The target is a uracil DNA glycosylase superfamily protein from Sphingomonadales, possibly a single domain of it; enzymes of this family remove uracil from DNA. The binder is a nanobody, and both chains are numbered sequentially from their first residue.

Target sequence: MAALPNLQIVVALGQVAHQSAVKVMGGRLPKATFAHGAEHRMPDGRILIDSYHPSRYNQNTGRIDDAMFEAVFARAVALRQMS

Starting nanobody sequence: EVQLQASGGGLVQAGGSLRLSCAASGSNVTIIDSAWYRQSPGKERELVAKSEGGRLTYADSVKGRFTISNDAAKNTVDLQMNSLKPEDTAVYYCNALIITRRGGFYFFQTVWGQGTQVTVSS

Computed backbone of the complex, before any changes:
Amino acid sequence: MAALPNLQIVVALGQVAHQSAVKVMGGRLPKATFAHGAEHRMPDGRILIDSYHPSRYNQNTGRIDDAMFEAVFARAVALRQMS
Amino acid sequence: EVQLQASGGGLVQAGGSLRLSCAASGSNVTIIDSAWYRQSPGKERELVAKSEGGRLTYADSVKGRFTISNDAAKNTVDLQMNSLKPEDTAVYYCNALIITRRGGFYFFQTVWGQGTQVTVSS
Repeated sequence: MAALPNLQIVVALGQVAHQSAVKVMGGRLPKATFAHGAEHRMPDGRILIDSYHPSRYNQNTGRIDDAMFEAVFARAVALRQMS
Repeated sequence: EVQLQASGGGLVQAGGSLRLSCAASGSNVTIIDSAWYRQSPGKERELVAKSEGGRLTYADSVKGRFTISNDAAKNTVDLQMNSLKPEDTAVYYCNALIITRRGGFYFFQTVWGQGTQVTVSS
């Protein structure tokens, strides 16, 4: 029970950010596969959540909208509050 | 690195008022949730007030007298304390869930402020 109250939740925007975070947090690729909304519990104790980049292009092509992006943020807030 | 700075404490007579403020430092920082706690000598730290997504919760001992609020423009969380009593004497601590944006990442973490002393004389 050495669990600390300072658990961090990190949201990575896009596959490049995801790949960098997985390496820094001690995870392994391709095992931690990028997918919008996917949650990954990393070996360093942090939780990584994936999101498409909320760029105007992505929203215009239907890859992500404000509601989908906001849902990822809402999930991150909920996870942090449970700590 | 984000810091929370609590201020506004001091000495006040019973029946008086004080306003505590807790300011978040740093760039690209947003306060999501916040709370005020207090601790008297020889007692455990107790929740006074909290705001979670705009939902407000108050300890029974302060209901109707204290109001938590936030100012998004200043990145502060305030505690308005009215009708103060000697038993409100304590060190008050603020706490917030903050989001920091950096590059392609958003970081969600909880940060504590330093205490500010409130002393209510009878």

The starting design meets the target mainly through CDR3. Binder residues G104, Y106 and F108 form backbone hydrogen bonds with target residues L13, V11 and I9, so the loop pairs with a target strand. Around this pairing, F105 lies against V10, A12, A17 and A21, F107 against V10, and Y106 against L13, F69 and F73. F108 reaches I9, V11, F73, A76 and V77, while I99 also touches F73. Towards the edge, L97 contacts V77 and R80, T110 hydrogen-bonds to R80, and the CDR1 residues I32 and D33 meet V77 and Q81 respectively. Both the complexes and the binding outcomes described here are computed predictions, not measurements.

The first mutant carries F108K, a replacement in CDR3. The F108K variant's binding to the target is predicted to fall far below that of the starting design, which remains the current lead. F108 fills a largely nonpolar site; K108 has no reliably modelled placement. A likely reason is that lysine brings a charge where the target offers mostly greasy surface.

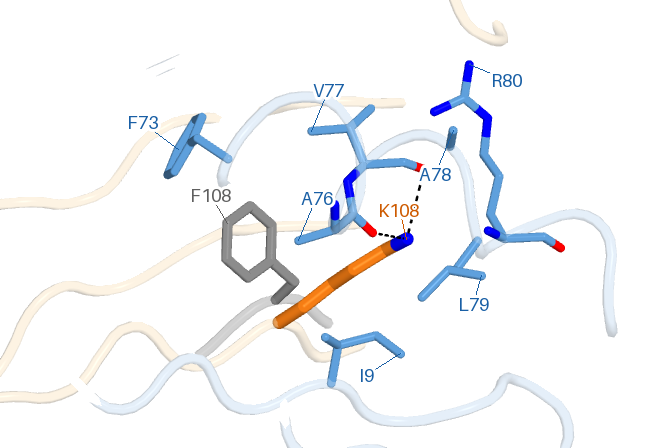
F108K, with the old side chain gray, the new one orange, and target residues including I9, F73, A76 and V77 blue. Here and below, any dashes link polar atoms that lie close in one sampled model; a bond that most other predictions lack is treated as absent in the text.

The next mutant combines F108W with Q109N. In this variant, the binder's predicted hold on the target is far weaker, and the current lead stands. F108 is the main contact lost from view, since Q109 only grazes Q8 and R80. The model gives no dependable position for either new residue. Tryptophan's extra bulk may not fit the site, but the pairing leaves the blame unassigned.

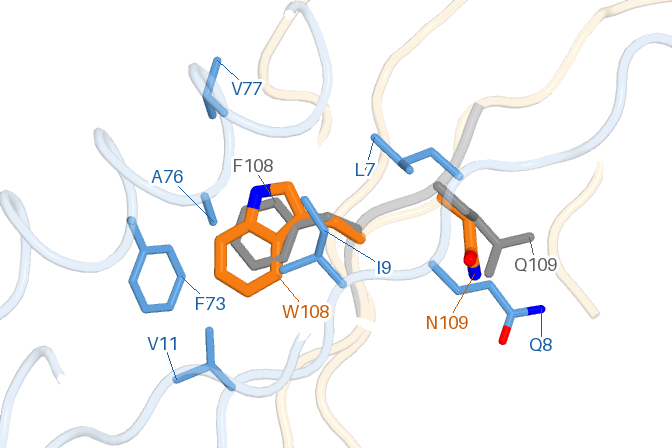
F108W and Q109N, drawn with target residues I9, V11, F73, A76 and V77.

L97M and Y106W are then made together in CDR3. This binder is predicted to bind more weakly than the current lead, which is retained. L97 had rested on V77 and R80, and Y106 had joined its V11 backbone bond to ring contacts with L13, F69 and F73. Neither new side chain can be placed with confidence. The larger ring of W106 may crowd its site, though L97M could also contribute.

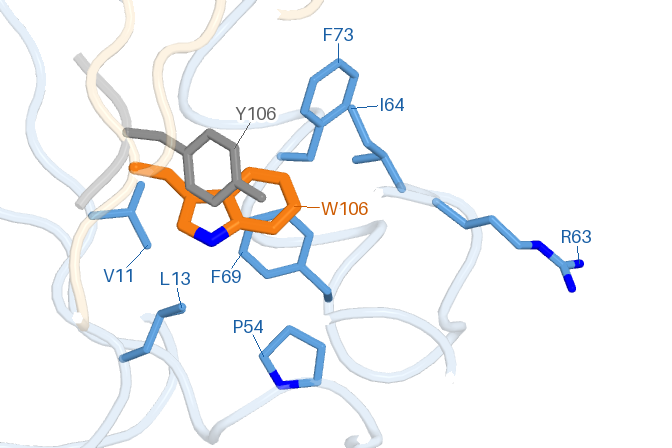
Y106W, drawn with target residues V11, L13, F69 and F73.

T110V replaces a polar residue near the end of CDR3. Computed against the current lead, the outcome is flat for binding, and T110 is kept. The threonine's hydrogen bond to R80 gives way to nonpolar contact between V110 and the same arginine. The two interactions may roughly offset each other.

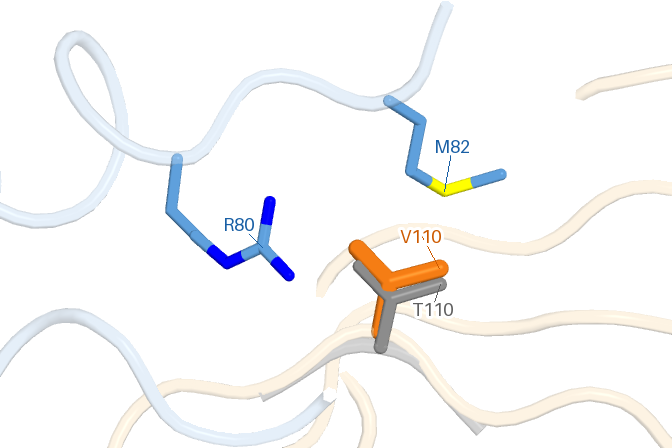
T110V, drawn with target residues R80 and M82.

G104N gives a side chain to a CDR3 position that had none. The G104N variant's binding to the target is predicted to outperform that of the starting design, so this mutant becomes the current lead. The backbone bond with L13 survives, and N104 adds a hydrogen bond to H53. That extra polar contact is the likely source of the gain.

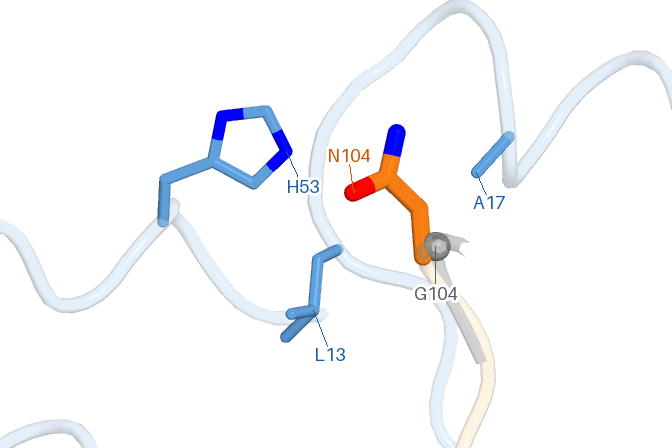
G104N, drawn with target residues L13, A17 and H53.

The following mutant joins L97S to N104D. In this variant, the binder's hold on the target is predicted to be about unchanged, and the current lead keeps L97 and N104. S97 loses the leucine's steady contacts with V77 and R80, whereas D104 preserves the bonds to both L13 and H53. Asparagine and aspartate are similar in size and both polar, which may explain the shared contacts; the separate effects remain unknown.

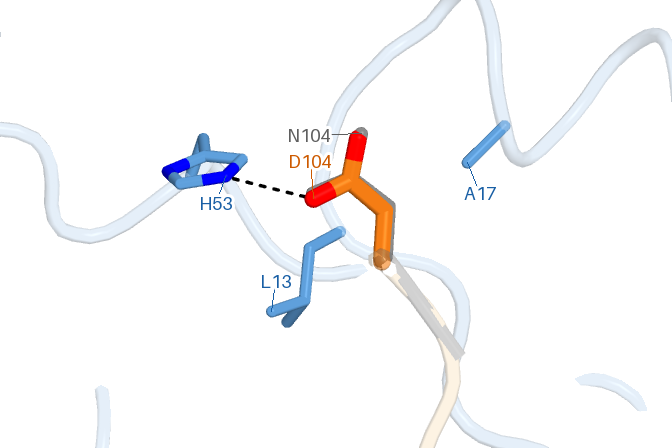
N104D, drawn with target residues L13, A17 and H53.

F107M and F108P change two neighbouring phenylalanines. This binder is predicted to bind far more weakly than the current lead, which is unchanged. F107 had touched V10, while F108 had combined its I9 backbone bond with broad nonpolar contact. No trustworthy placement emerges for M107 or P108. The loss of an aromatic ring at 108 is a plausible cause, but the test does not isolate it.

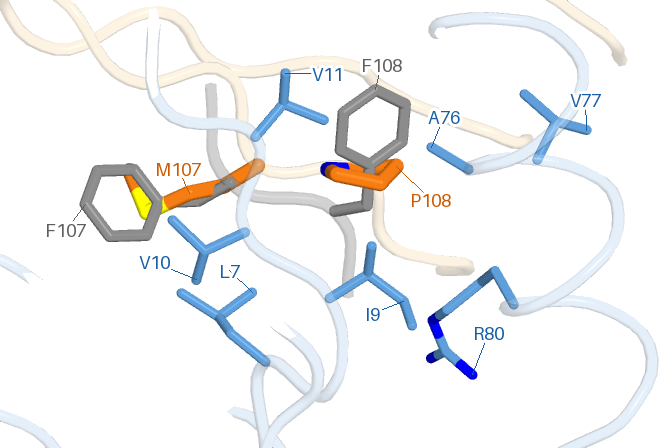
F107M and F108P, drawn with target residues I9, V10, V11, A76 and V77.

Y106N exchanges an aromatic side chain for a small polar one. Computed against the current lead, the outcome is strongly negative for binding, so Y106 stays. The tyrosine had lain against L13 and F73 beside its backbone bond with V11; N106 has no dependable modelled position. Asparagine probably cannot replace the ring's nonpolar contact.

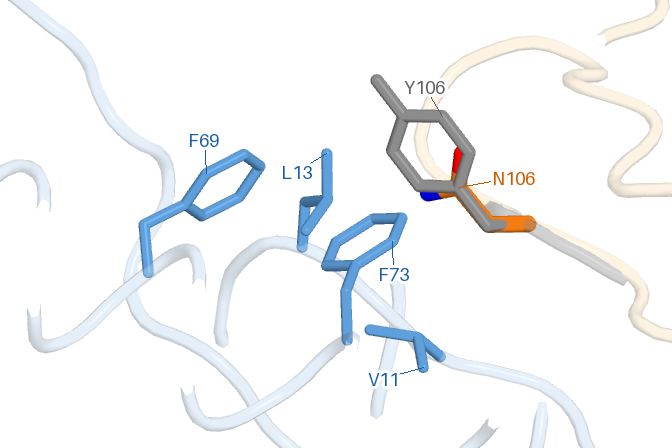
Y106N, drawn with target residues V11, L13, F69 and F73.

F108N puts the same kind of polar side chain two positions along. The F108N variant's binding to the target is predicted to fall far short of the current lead's, and F108 is retained. Again the new residue's contacts cannot be read reliably. What is at stake is the phenylalanine's contact with I9, V11, F73, A76 and V77, a surface that asparagine is probably too small and polar to cover.

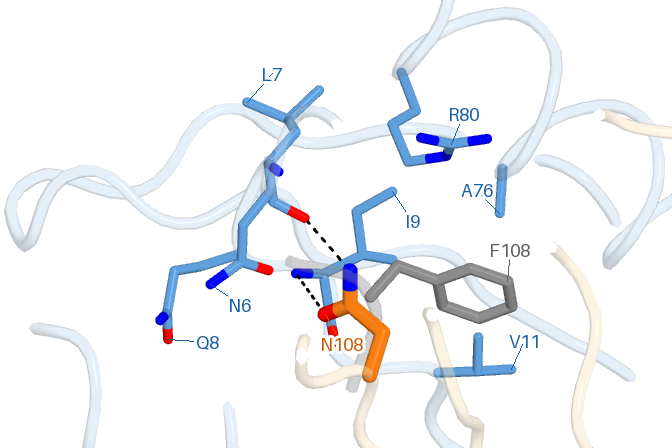
F108N, drawn with target residues I9, V11, A76 and R80.

E52R reverses the charge at a CDR2 position with no steady target contact. In the E52R variant, the binder's hold on the target is predicted to be stronger, and this mutant is the new current lead. R52 now lies against Q81, and D33 also hydrogen-bonds to Q81. The longer side chain plausibly helps by reaching a surface that E52 did not engage.

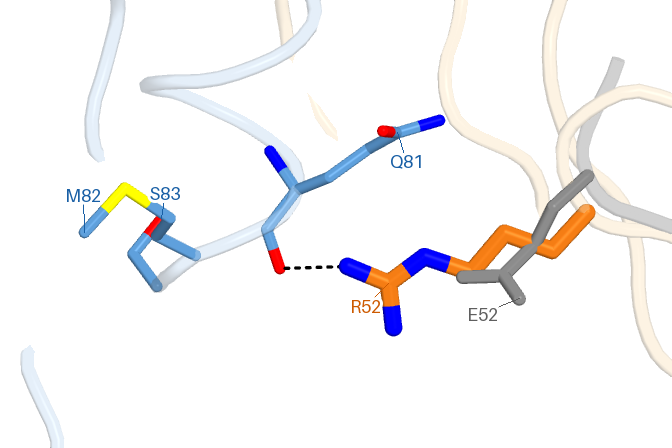
E52R, drawn with target residues Q81, M82 and S83.

D33T removes an acidic side chain from CDR1. This binder is predicted to bind more weakly than the current lead, so D33 remains. Yet T33 still hydrogen-bonds to Q81, just as D33 did. The listed contacts therefore do not explain the loss.

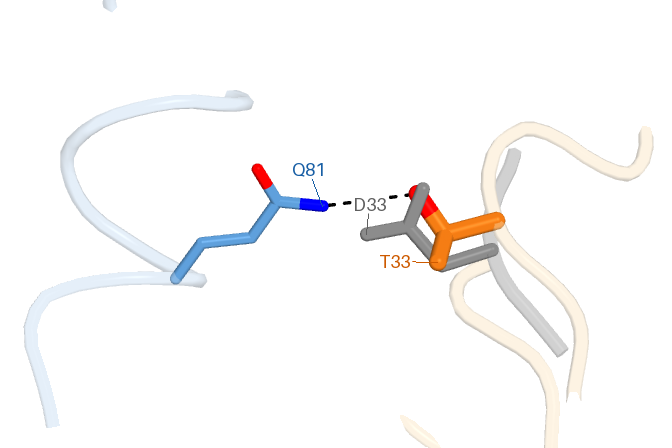
D33T, drawn with target residue Q81.

The next mutant brings together G53D in CDR2 and L97Y and Y106F in CDR3. Computed against the current lead, the outcome is positive for binding, and all three replacements are carried forward. D53 forms a salt bridge with R80, as D33 now does. Y97 hydrogen-bonds to the backbone of A76 and touches V77, R80 and M82; F106 keeps the tyrosine's contacts with V11, L13 and F73. There are costs: D33 and R52 leave Q81, T110 loses its bond to R80, and R52 sits near that like-charged arginine. New acid-to-arginine attraction may outweigh them, but no single replacement can be credited.

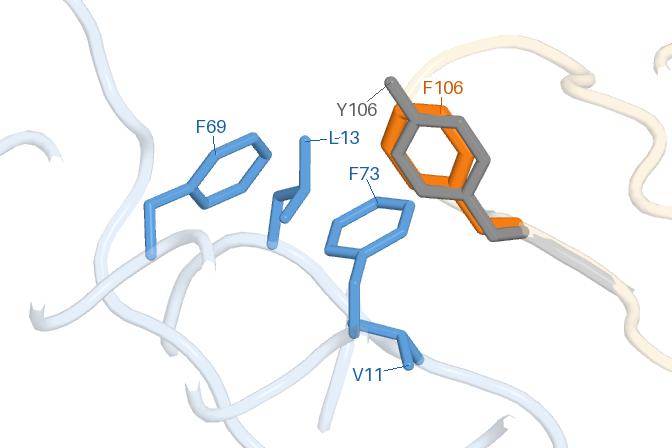
Y106F, drawn with target residues V11, L13, F69 and F73.

F105M and T110P follow, both in CDR3. This variant's binding to the target is predicted to outperform the current lead's, and the double mutant takes its place. M105 trades contact with V10, A12, A17 and A21 for A17, S20 and A21. P110 touches N6, where T110 had made a hydrogen bond through its backbone. The nanobody also shifts in the model: D33 and A35 reach L4 and L47 reaches M1, while I32 leaves V77 and D33 and R52 lose packing against R80. The added nonpolar contacts may help, though the two replacements cannot be separated.

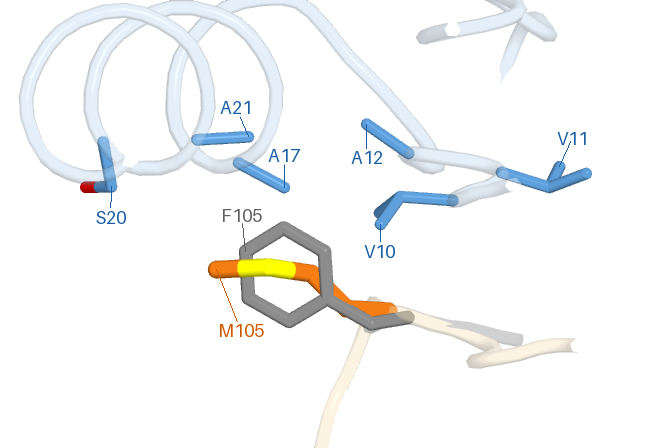
F105M, drawn with target residues V10, A12, A17, S20 and A21.

F108G strips the side chain from position 108. In the F108G variant, the binder's hold on the target is predicted to be far weaker, and F108 stays in the current lead. G108 keeps the backbone bond with I9 but loses all contact with V11, F73 and A76. The modelled position also shifts, costing D33, A35 and L47 their contacts with L4 and M1. The backbone bond alone is apparently not enough without the ring.

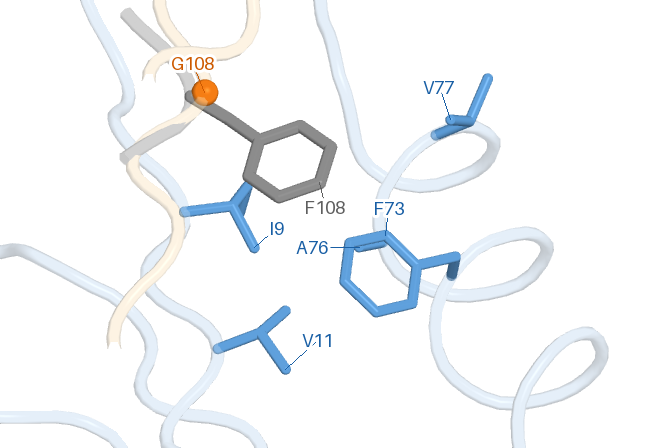
F108G, drawn with target residues I9, V11, F73, A76 and V77.

D53Y, T57F and M105I are tested together. This binder is predicted to bind far more weakly than the current lead, which is left unaltered. Y53 touches V77 but gives up the aspartate's salt bridge with R80 and hydrogen bond to Q81. F57 gains no steady contact, and I105 only grazes the region M105 had held. Contacts with L4 and M1 vanish as well. Losing the charge at 53 may matter, but three simultaneous changes prevent a firm assignment.

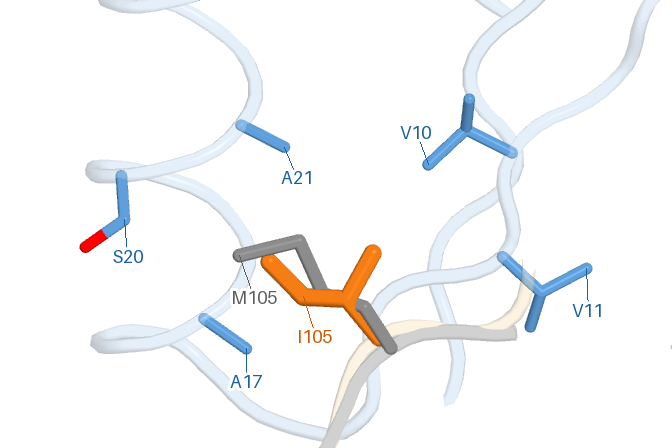
M105I, drawn with target residues V10, V11, A17, S20 and A21.

F107D places an acid beside the target strand. Computed against the current lead, the outcome is negative for binding, and F107 is kept. The phenylalanine's firm contact with V10 becomes a light touch on I9 and V10. Elsewhere, K50 loses its bond to the backbone of A2, D53 its bond to Q81, and Y97 its contact with P5, despite new packing by D33 and R52 on R80. A charged side chain probably suits nonpolar V10 poorly.

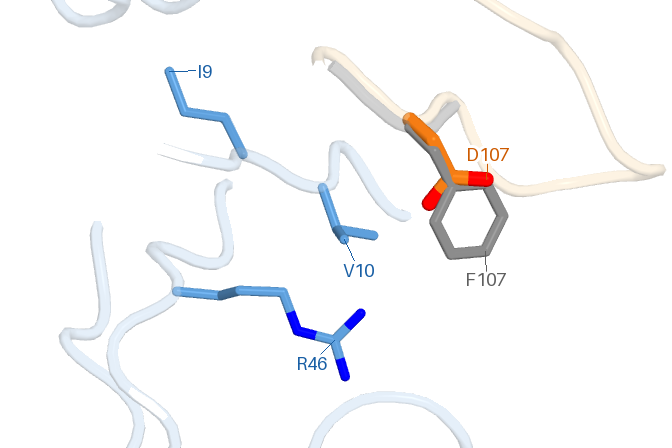
F107D, drawn with target residues I9, V10 and R46.

The next mutant combines D53G, Y97L and M105F. This variant's binding to the target is predicted to fall far below the current lead's, so none is adopted. G53 loses the bonds to R80 and Q81. L97 reaches V77 and R80 but not P5 or L7, while F105 regains V10 and A12 alongside A17 and A21. The model also shifts, and D33 exchanges its R80 salt bridge for a hydrogen bond to Q81. Weaker charge pairing with R80 is a plausible contributor, not an isolated cause.

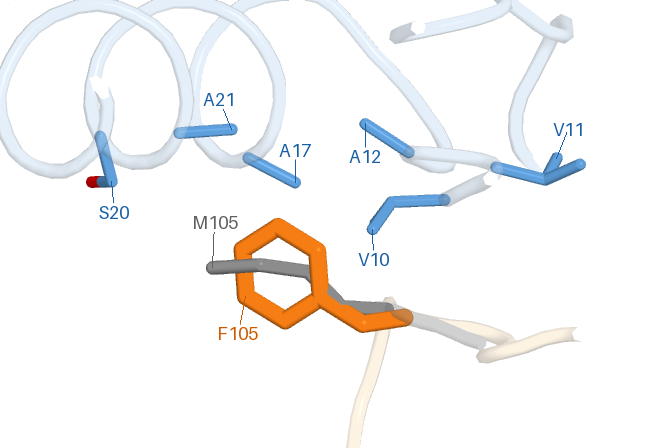
M105F, drawn with target residues V10, A12, A17, S20 and A21.

F106Y restores a hydroxyl group to the ring at 106. In the F106Y variant, the binder's hold on the target is predicted to be about unchanged, and the current lead retains F106. Both residues form the backbone bond with V11 and lie against L13 and F73. The shared aromatic ring probably matters more here than the hydroxyl.

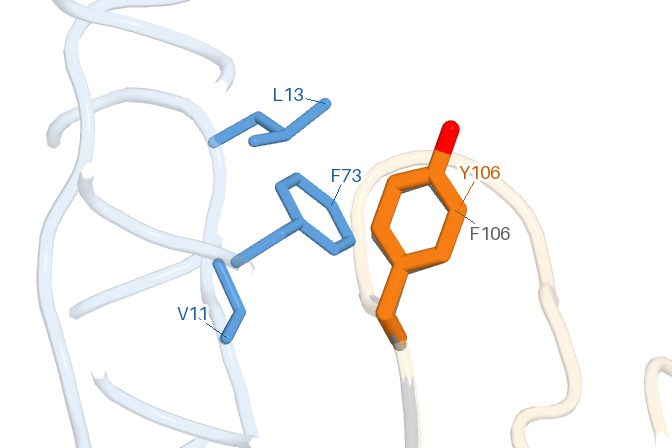
F106Y, drawn with target residues V11, L13 and F73.

D33W replaces the CDR1 acid with a large aromatic residue. This binder is predicted to bind far more weakly than the current lead, which keeps D33. W33 makes no steady target contact, whereas D33 had touched L4 and formed a salt bridge with R80. The model shifts, and A35, L47 and K50 lose their contacts with L4, M1 and A2. Tryptophan cannot supply the lost negative charge, a likely part of the problem.

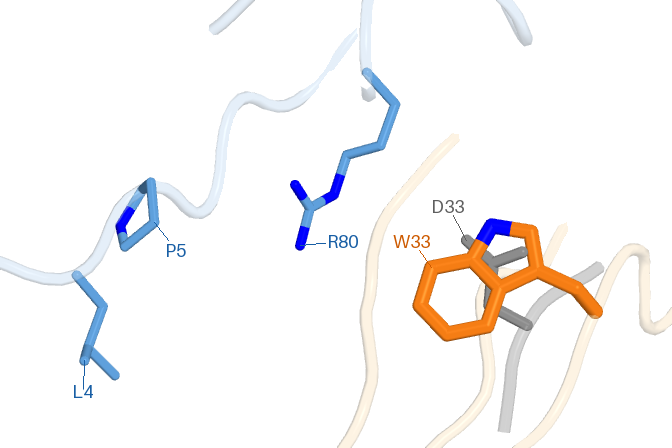
D33W, drawn with target residues L4, P5 and R80.

The overall best is thus the mutant that introduced F105M and T110P, which also carries G104N, E52R, G53D, L97Y and Y106F. It is predicted to bind far more strongly than the starting design.

Final nanobody sequence: EVQLQASGGGLVQAGGSLRLSCAASGSNVTIIDSAWYRQSPGKERELVAKSRDGRLTYADSVKGRFTISNDAAKNTVDLQMNSLKPEDTAVYYCNAYIITRRGNMFFFQPVWGQGTQVTVSS

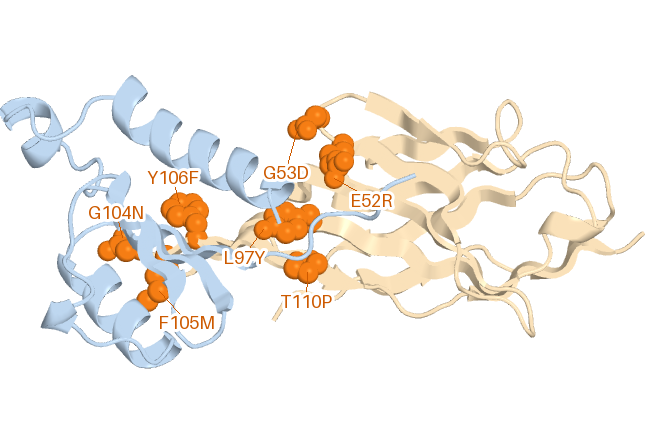
The whole final complex, with the target pale blue, the binder pale orange, and side chains that differ from the start shown as orange spheres.

For this target, the predictions favor a CDR3 that pairs with the strand from I9 to L13 and covers the nonpolar surface beside it. Position 108 carries much of that interface and favors phenylalanine: lysine, asparagine and glycine each fail badly in the model, and mutants containing tryptophan or proline there do too. Position 106 favors a phenylalanine or tyrosine ring, with little to choose between them; asparagine is strongly disfavored, and tryptophan was tested only alongside another change. At 107, phenylalanine is preferred to aspartate.

Asparagine at 104 is favored for its added bond to H53. Near R80, the predictions support aspartate at 33, and probably at 53, where the evidence comes only from combined changes. Arginine at 52 helped when introduced, but a positive charge close to R80 remains a possible cost. Tyrosine at 97, methionine at 105 and proline at 110 belong to the best design, yet their individual value is unproven. The clearest things to avoid are polar or charged replacements at 106 to 108, and the loss of the acid at 33.